# Design review: a nanobody against a DUF2087 domain-containing protein

Target, a DUF2087 domain-containing protein from Bacillota: MSTTELYFEIEKFQDSEGRLTLFPAKRRNKIISLFYLATKFEADVIYTEKQINEIIEANHTFQDKWLLRRELINLGLLCRLTDGSEYWLSKEPPLIENLLL

Starting nanobody (both chains are numbered sequentially, with no antibody scheme): QVKLEESGGGLVQAGGSLRLSCAASGSTSNIGTMGWFRQAPGKEREFVADIFISDGYTYYADSVKGRFTIYRDNYKNTVYLQMNSLKPEDTAVYYCNAYDKRLVLNYWGQGTQVTVSS

Predicted complex (target, then binder):
Amino acid sequence: MSTTELYFEIEKFQDSEGRLTLFPAKRRNKIISLFYLATKFEADVIYTEKQINEIIEANHTFQDKWLLRRELINLGLLCRLTDGSEYWLSKEPPLIENLLL
Amino acid sequence: QVKLEESGGGLVQAGGSLRLSCAASGSTSNIGTMGWFRQAPGKEREFVADIFISDGYTYYADSVKGRFTIYRDNYKNTVYLQMNSLKPEDTAVYYCNAYDKRLVLNYWGQGTQVTVSS
């Protein structure tokens, strides 16, 4: 299944601007939503924590950047230094199909 | 399943201190983050602090930075929230939270009341 087909599955959790309006409860939808949110970051860019927070804030409406950020990091989609000074999009993220098994 | 048990809440005067504890039990091997949220009457639940199990990195809400410290016991699945310089605005039910990164699932405790009198 293509990523386009997967992202279609979560459109019901988005507004007309593509922002997440709630964080889905079901595991499949949560994983797809986190991969979708990861597409808002650019490869090969080093971000500060403030910049990461701003991107996450701009792409959801339920004021929960802390949960979204920590899930992105825990799933290996977003990486950081141990001192939190630099963040970047993972260059070797898990394959979404493996997480959806 | 993961079960979270909070303790350490109570009544304290402004300027005082409390330490909250949260013990995780059950299937805890995939917990990636533990932390605390709080909810005051008539308000939305808000983030307080969390700690990443893999490297100990912590995040704090701006309202508690410098006053609260989250840390964990390296030998148990227990996290602590040391709350210093407490203010009446800190009055809330404090909920422990744990994130299982394999199940992609959040667990929540039942909450412990913290009341700060002026």

Every structure here, and every verdict on whether a substitution helps or harms binding, is computed rather than measured.

## CDR2, CDR1 and the target's R80

Once F52Y, Y57N and Y59S are in the sequence, predicted affinity is far lower than for the starting design, our first incumbent. Y52 keeps the old contacts with target R70 and I73 and adds R80. N57 trades a hydrogen bond to target E49 and cover over D83 and G84 for bonds to the L81 and T82 backbone. S59 bonds to target R69 and R80 but loses E49 and Y87. Small polar groups probably cannot replace the surface the two rings covered.

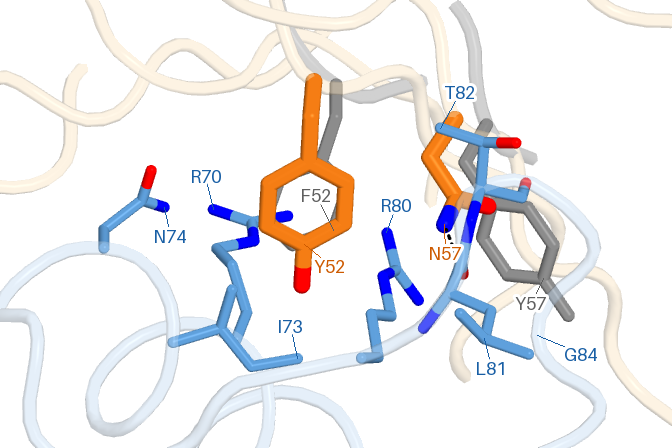
Y57N and F52Y near target R70, I73, R80 and T82, with old side chains gray, new ones orange and target residues blue. In every panel, a dashed line is a polar contact in that particular model; some don't hold up in repeat predictions, and the text doesn't count them.

Following T33N and D55G, the binder is predicted to bind far more weakly, and it cannot be placed reliably on the target. In the incumbent, T33 in CDR1 rests against target R70 and hydrogen-bonds to N74, while D55 forms a salt bridge with R80. Glycine cannot supply that charge pair, though either substitution could be responsible.

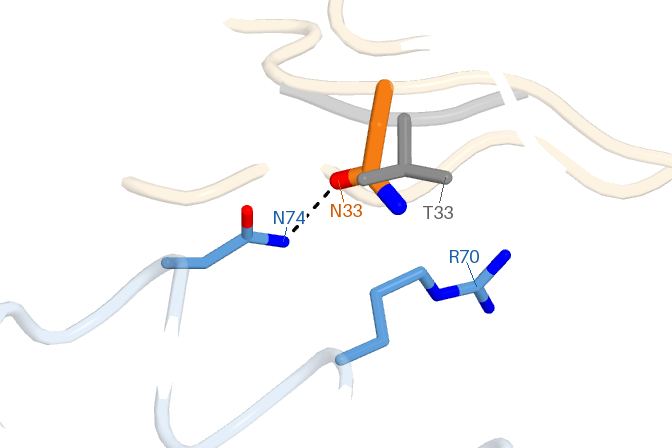
T33N beside target R70 and N74.

## CDR3 and the target's helices

If the binder undergoes V104L, its complex is expected to form less readily. V104 nestles among target R27, K30 and I31, whereas leucine keeps only K30, including the backbone hydrogen bond. Framework F37 gains contact with target W66, but hydrogen bonds lapse from binder Y59 to R80, L103 to R27 and N106 to E71. In this sequence, the longer side chain seems to disturb the fit well beyond its own site.

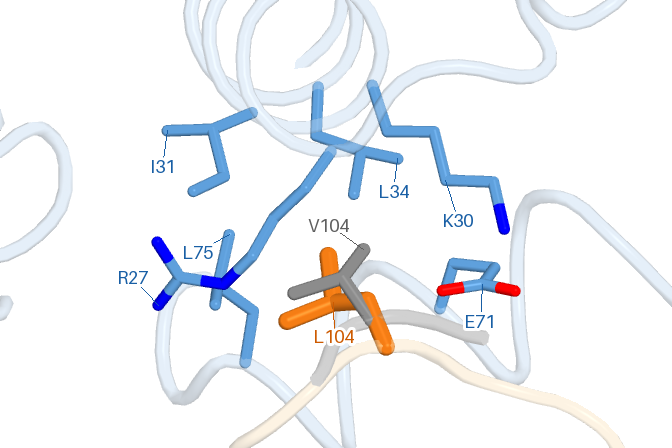
V104L among target R27, K30, I31 and L34.

Bottom line on G32D, D55Y and N106D: much poorer predicted binding. No dependable binding mode emerges. In the incumbent, G32 only grazes target N74, and N106 hydrogen-bonds to R70 and E71. Tyrosine at 55 again removes the partner for target R80, a plausible cause that cannot be separated from the two new aspartates.

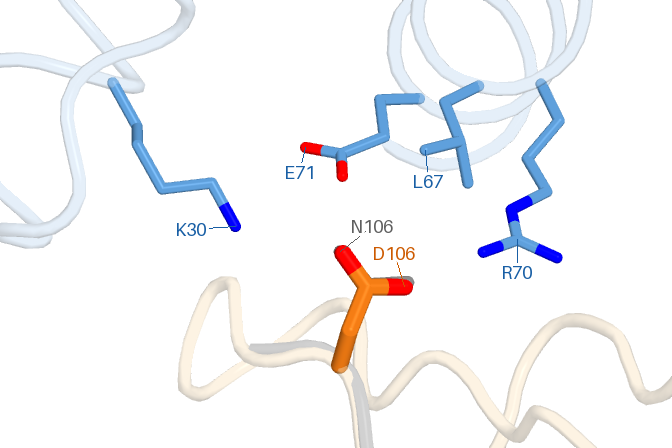
N106D near target R70 and E71, with the variant laid onto the earlier design's pose.

With G32L, F52Q and V104Y in place, modelled affinity falls steeply, and the binder's position is uncertain. Glutamine removes the ring that lies against target R70 and I73, while positions 32 and 104 both grow, beside target N74 and K30 respectively. Lost nonpolar contact and crowding are both possible explanations.

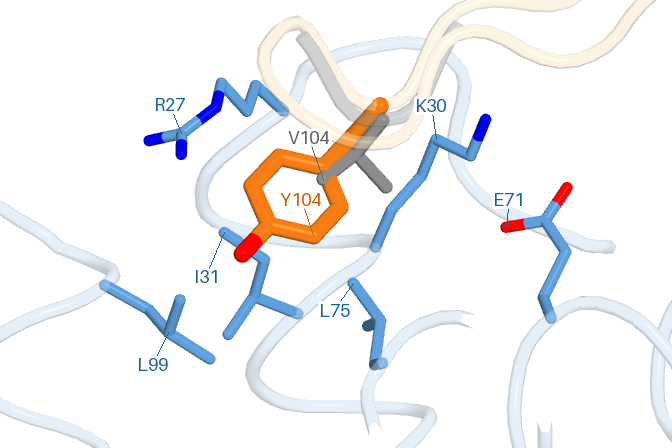
V104Y near target R27, K30 and I31, with the variant laid onto the earlier design's pose.

Following Y57F, R102L and N106D, the binder is predicted to bind more strongly, and this candidate becomes the incumbent. F57 gives up the hydrogen bond to target E49 but lies along R80, T82, D83 and G84. L102 keeps the backbone bond to target R27 while removing a positive charge near it. D106 turns a hydrogen bond with target R70 into a salt bridge, although it sits close to the like-charged E71.

Bonds from binder T33 to target N74 and from L103 to R27 disappear. Better charge matching may outweigh those losses, but the credit belongs to the three substitutions together.

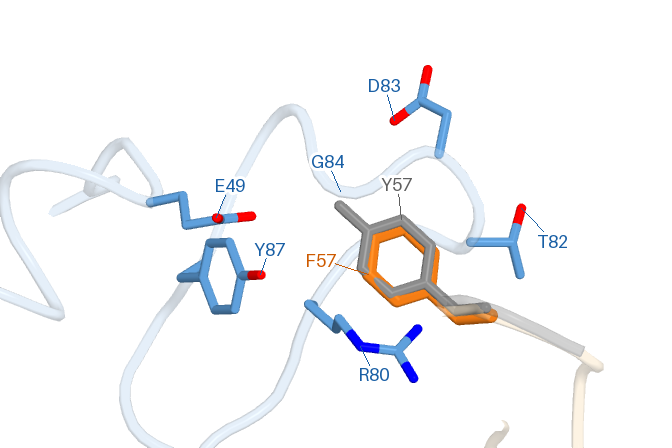
Y57F beside target E49 and the stretch from R80 to G84.

If the binder takes on N97R and L105M, the complex is predicted to form much less readily. N97 had hydrogen-bonded to target R70 and L105 had brushed K30, and neither replacement holds a lasting contact. The binder shifts, and its Y99 loses hold of target E71 and N74. A long, positive side chain facing target R70 is the likelier culprit, though it is not tested alone.

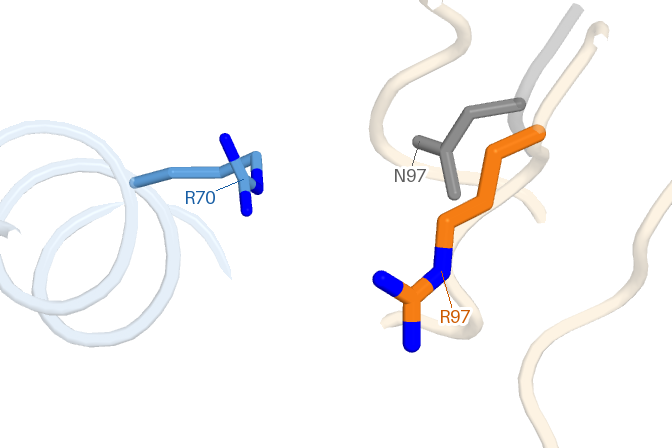
N97R opposite target R70.

## The CDR2 loop and its neighbours

Bottom line on G56S: improved predicted binding, so the serine is carried forward. Neither residue makes a sustained contact with the target, although binder T33 regains its hydrogen bond to target N74. Serine is less flexible than glycine and may steady the loop between D55 and F57, but the contacts do not establish a cause.

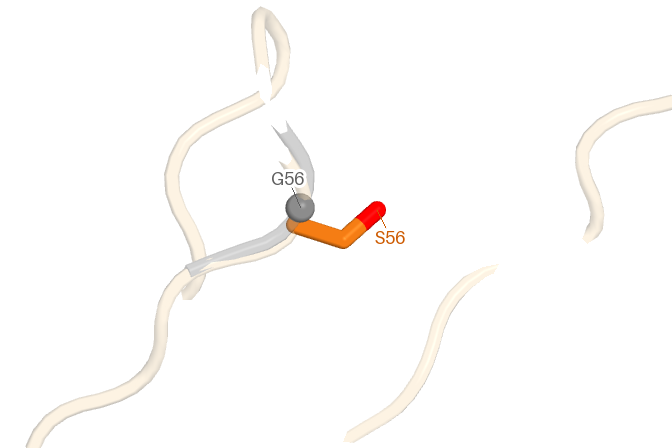
G56S, with no target residue close enough to be drawn.

Once T33L, F57S and K101V are introduced, predicted affinity is far lower, and the model settles on no clear arrangement. Leucine cannot make T33's side-chain hydrogen bond to target N74, and valine shortens the K101 side chain that leans on the same residue. Serine removes the ring covering target R80 and the T82–G84 loop. Any of these could matter.

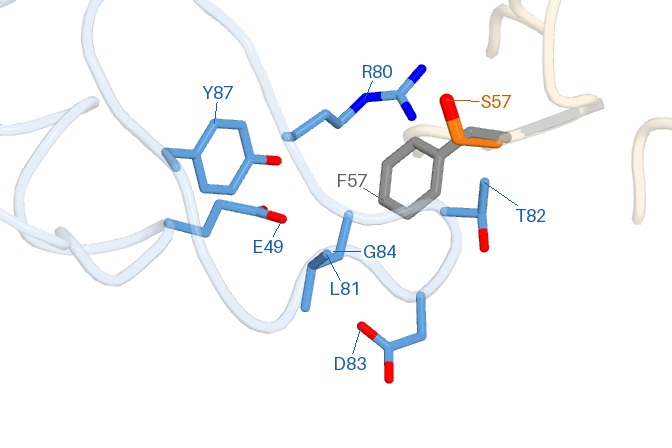
F57S near target R80, T82, D83 and G84, with the variant laid onto the earlier design's pose.

## Around the target's E71 and R27

Following Y99N and L103I in CDR3, the binder is expected to bind much more weakly. Y99 lies across target R70, E71 and N74 and hydrogen-bonds to E71. Asparagine keeps that bond and adds one to N74, yet rests only against R70. Binder T33 and F52 also lose their interactions with target N74, and V104 loses R27. Position 103 only skims target R27 either way, so the missing ring is the likelier explanation: hydrogen bonds alone seem insufficient here.

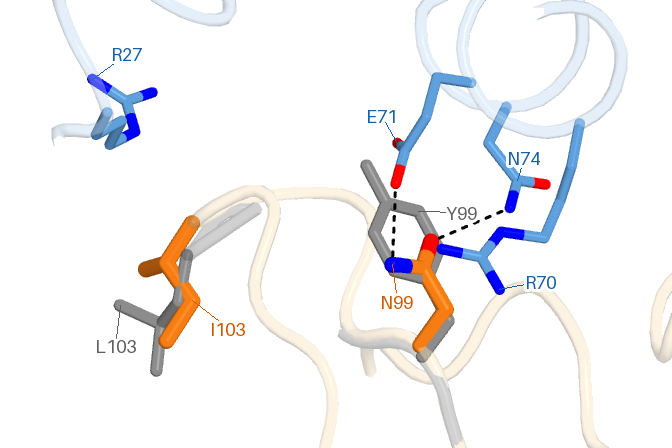
Y99N and L103I with target R27, R70, E71 and N74.

If the binder undergoes D55E, Y99K and V104E, the complex is expected to form far less readily. No trustworthy structure results. On paper, E55 preserves the charge facing target R80, K99 could pair with E71, and E104 with R27 or K30. However, the candidate lengthens the acid, removes a ring and puts a charge beside the nonpolar target I31. This suggests that opposite charges are not enough without a matching shape.

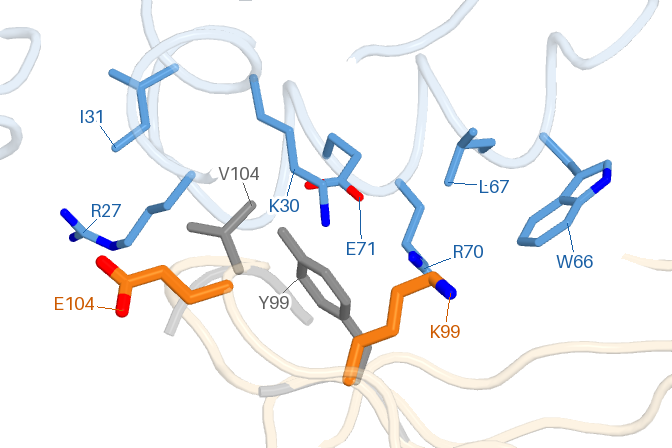
Y99K and V104E near target R27, K30, I31 and E71, with the variant laid onto the earlier design's pose.

## The CDR2 rings and the target's R70

Bottom line on F52L, F57L and L103I: far poorer computed binding, with the binder's placement unresolved. The incumbent's F52 meets target R70, I73 and N74, and its F57 covers R80 and the neighbouring loop. Leucine is also hydrophobic, but lacks the flat face that can lie against an arginine. That may be the problem, although L103I is again present.

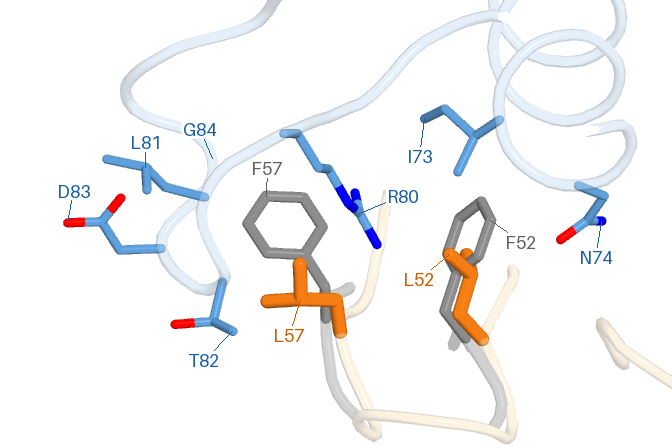
F57L and F52L near target I73, N74, R80 and T82.

Once F57Y and L102R restore two starting residues, predicted affinity is lower. Y57 recovers its hydrogen bond to target E49 but leaves T82, and R102 makes the same backbone bond to R27 as leucine. Binder F52 gains target R80, while both it and T33 lose their interactions with N74. Since D106 stays, the comparison supports F57 and L102 as a pair, without showing which matters more.

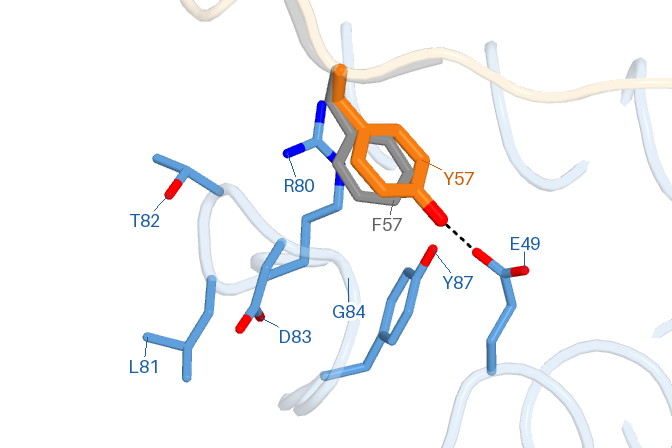
F57Y beside target E49, R80, T82 and G84.

Following T33G alone, the binder is predicted to bind far more weakly. Glycine loses threonine's contacts with target R70 and N74. Binder D50 picks up a salt bridge with R70, and L103 a backbone bond to R27, but Y99 loses E71 and V104 loses its backbone bond to K30. The small threonine appears to help seat the binder on this helix, and the new salt bridge does not compensate.

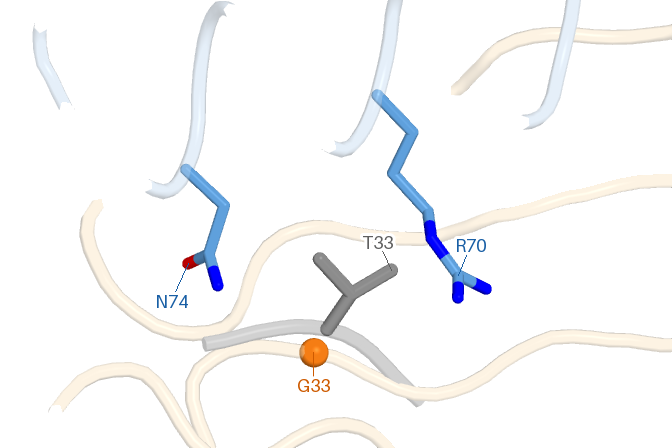
T33G beside target R70 and N74.

## From the target's K30 to its Y87

If the binder receives T58A and V104L, the complex is predicted to form more readily, and both substitutions join the incumbent. Position 58 has no persistent target contact before or after. L104 again keeps target K30 and gives up R27 and I31. Binder Y59 regains a hydrogen bond to target R80 that had lapsed, while T33 loses its bond to N74.

V104L alone was unfavorable in the starting sequence, and the local contacts do not explain the reversal. T58A, the intervening substitutions or both may be responsible.

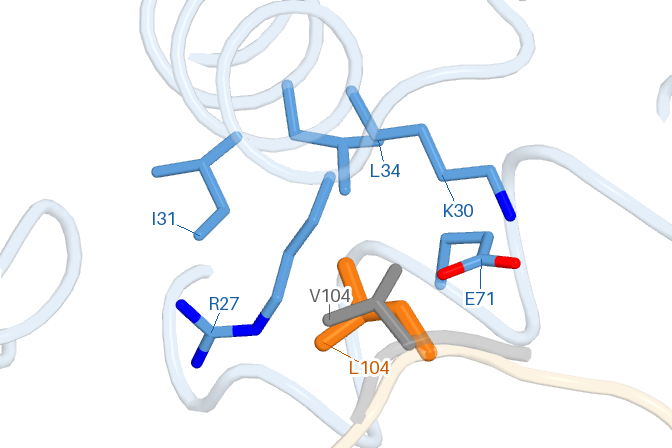
V104L with target R27, K30, I31 and E71.

Bottom line on F52W, F57Y and K101Y: much poorer predicted binding. W52 reaches the same target residues as phenylalanine, Y57 again bonds to E49, and Y101 replaces a contact against N74 with a backbone hydrogen bond. Binder Y99 also bonds to N74. Meanwhile, Y59 swaps its bonds to target R80 and Y87 for one to N53, and L102 releases R27. The added bulk may displace these established interactions.

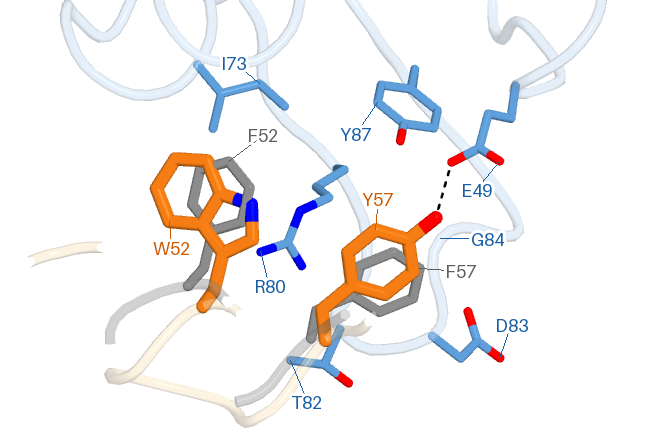
F57Y and F52W near target E49, I73, R80 and Y87.

Once Y59F, L102N and L104Y are in the sequence, modelled affinity is far lower. F59 touches target E49, R69, I73 and Y87, but without a hydroxyl it cannot hydrogen-bond to R80 or Y87. N102 loses the backbone bond to target R27. Y104 keeps K30 and reaches R27 and I31. The broader contact apparently fails to offset the lost hydrogen bonds, though no substitution is isolated.

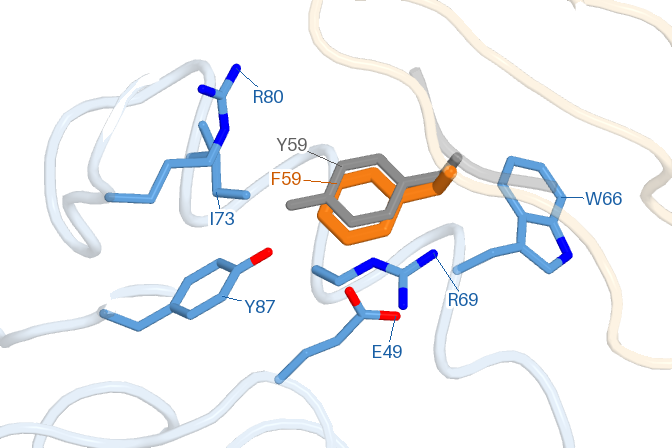
Y59F among target E49, R69, I73, R80 and Y87.

Following F57P, L103I and D106E, the binder is expected to bind much more weakly, and its position on the target is undetermined. Proline removes the ring over target R80 and constrains the CDR2 backbone. Glutamate keeps D106's charge, but its extra length may spoil the salt bridge with target R70. The share due to each, or to L103I, is unknown.

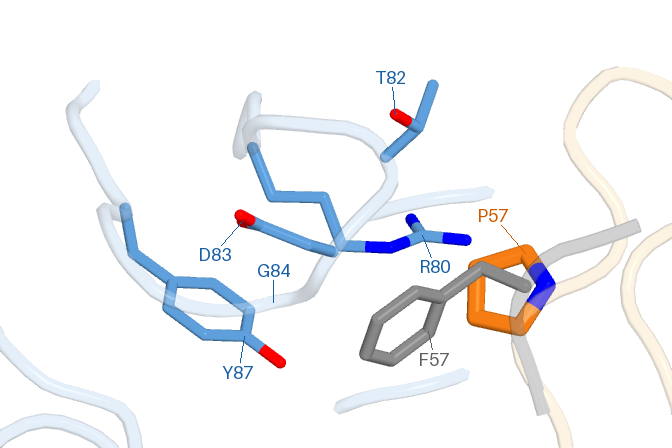
F57P near target R80, T82, D83 and G84.

## The whole complex

The best design is the candidate that added T58A and V104L. It carries G56S, Y57F, T58A, R102L, V104L and N106D, is predicted to bind far better than the starting nanobody, and has a confidently modelled interface.

Final sequence: QVKLEESGGGLVQAGGSLRLSCAASGSTSNIGTMGWFRQAPGKEREFVADIFISDSFAYYADSVKGRFTIYRDNYKNTVYLQMNSLKPEDTAVYYCNAYDKLLLLDYWGQGTQVTVSS

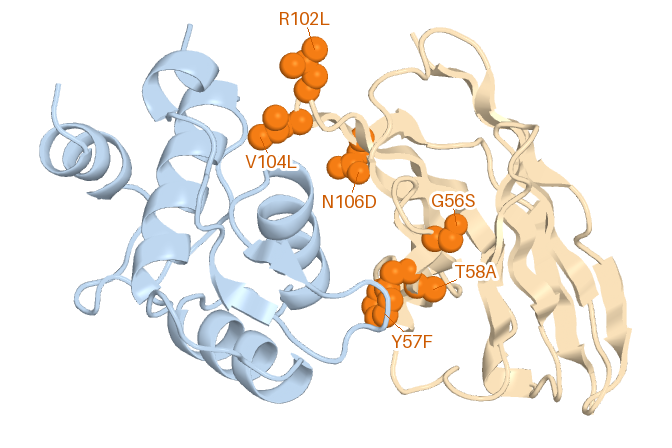
The final complex, with the target pale blue, the binder pale orange and side chains that differ from the start as orange spheres.

## What this target wants

On the target helix bearing R70, E71, I73 and N74, the predictions favor threonine at binder position 33, flat rings at F52 and Y99, and a short acid at 106 to pair with R70. Binder K101 leans on target N74, and framework F47 meets W66 nearby.

Around target R80, they favor D55 for the salt bridge, F57 to cover the adjoining loop, and Y59, whose hydroxyl can bond to R80 and Y87. Serine at 56 helps without a lasting contact of its own, and A58 is favored only in company with L104.

At target R27 and K30, the favored design makes backbone hydrogen bonds from positions 102 and 104, both leucines, although the preference at 104 depends on the surrounding sequence.

The predictions argue most directly against glycine at 33. Evidence from combined substitutions also counts against removing the rings at 52, 57, 59 or 99, replacing D55, or placing an arginine at 97 opposite target R70. An extra hydrogen bond or salt bridge is a poor guide by itself, since several candidates gain one and still lose predicted affinity.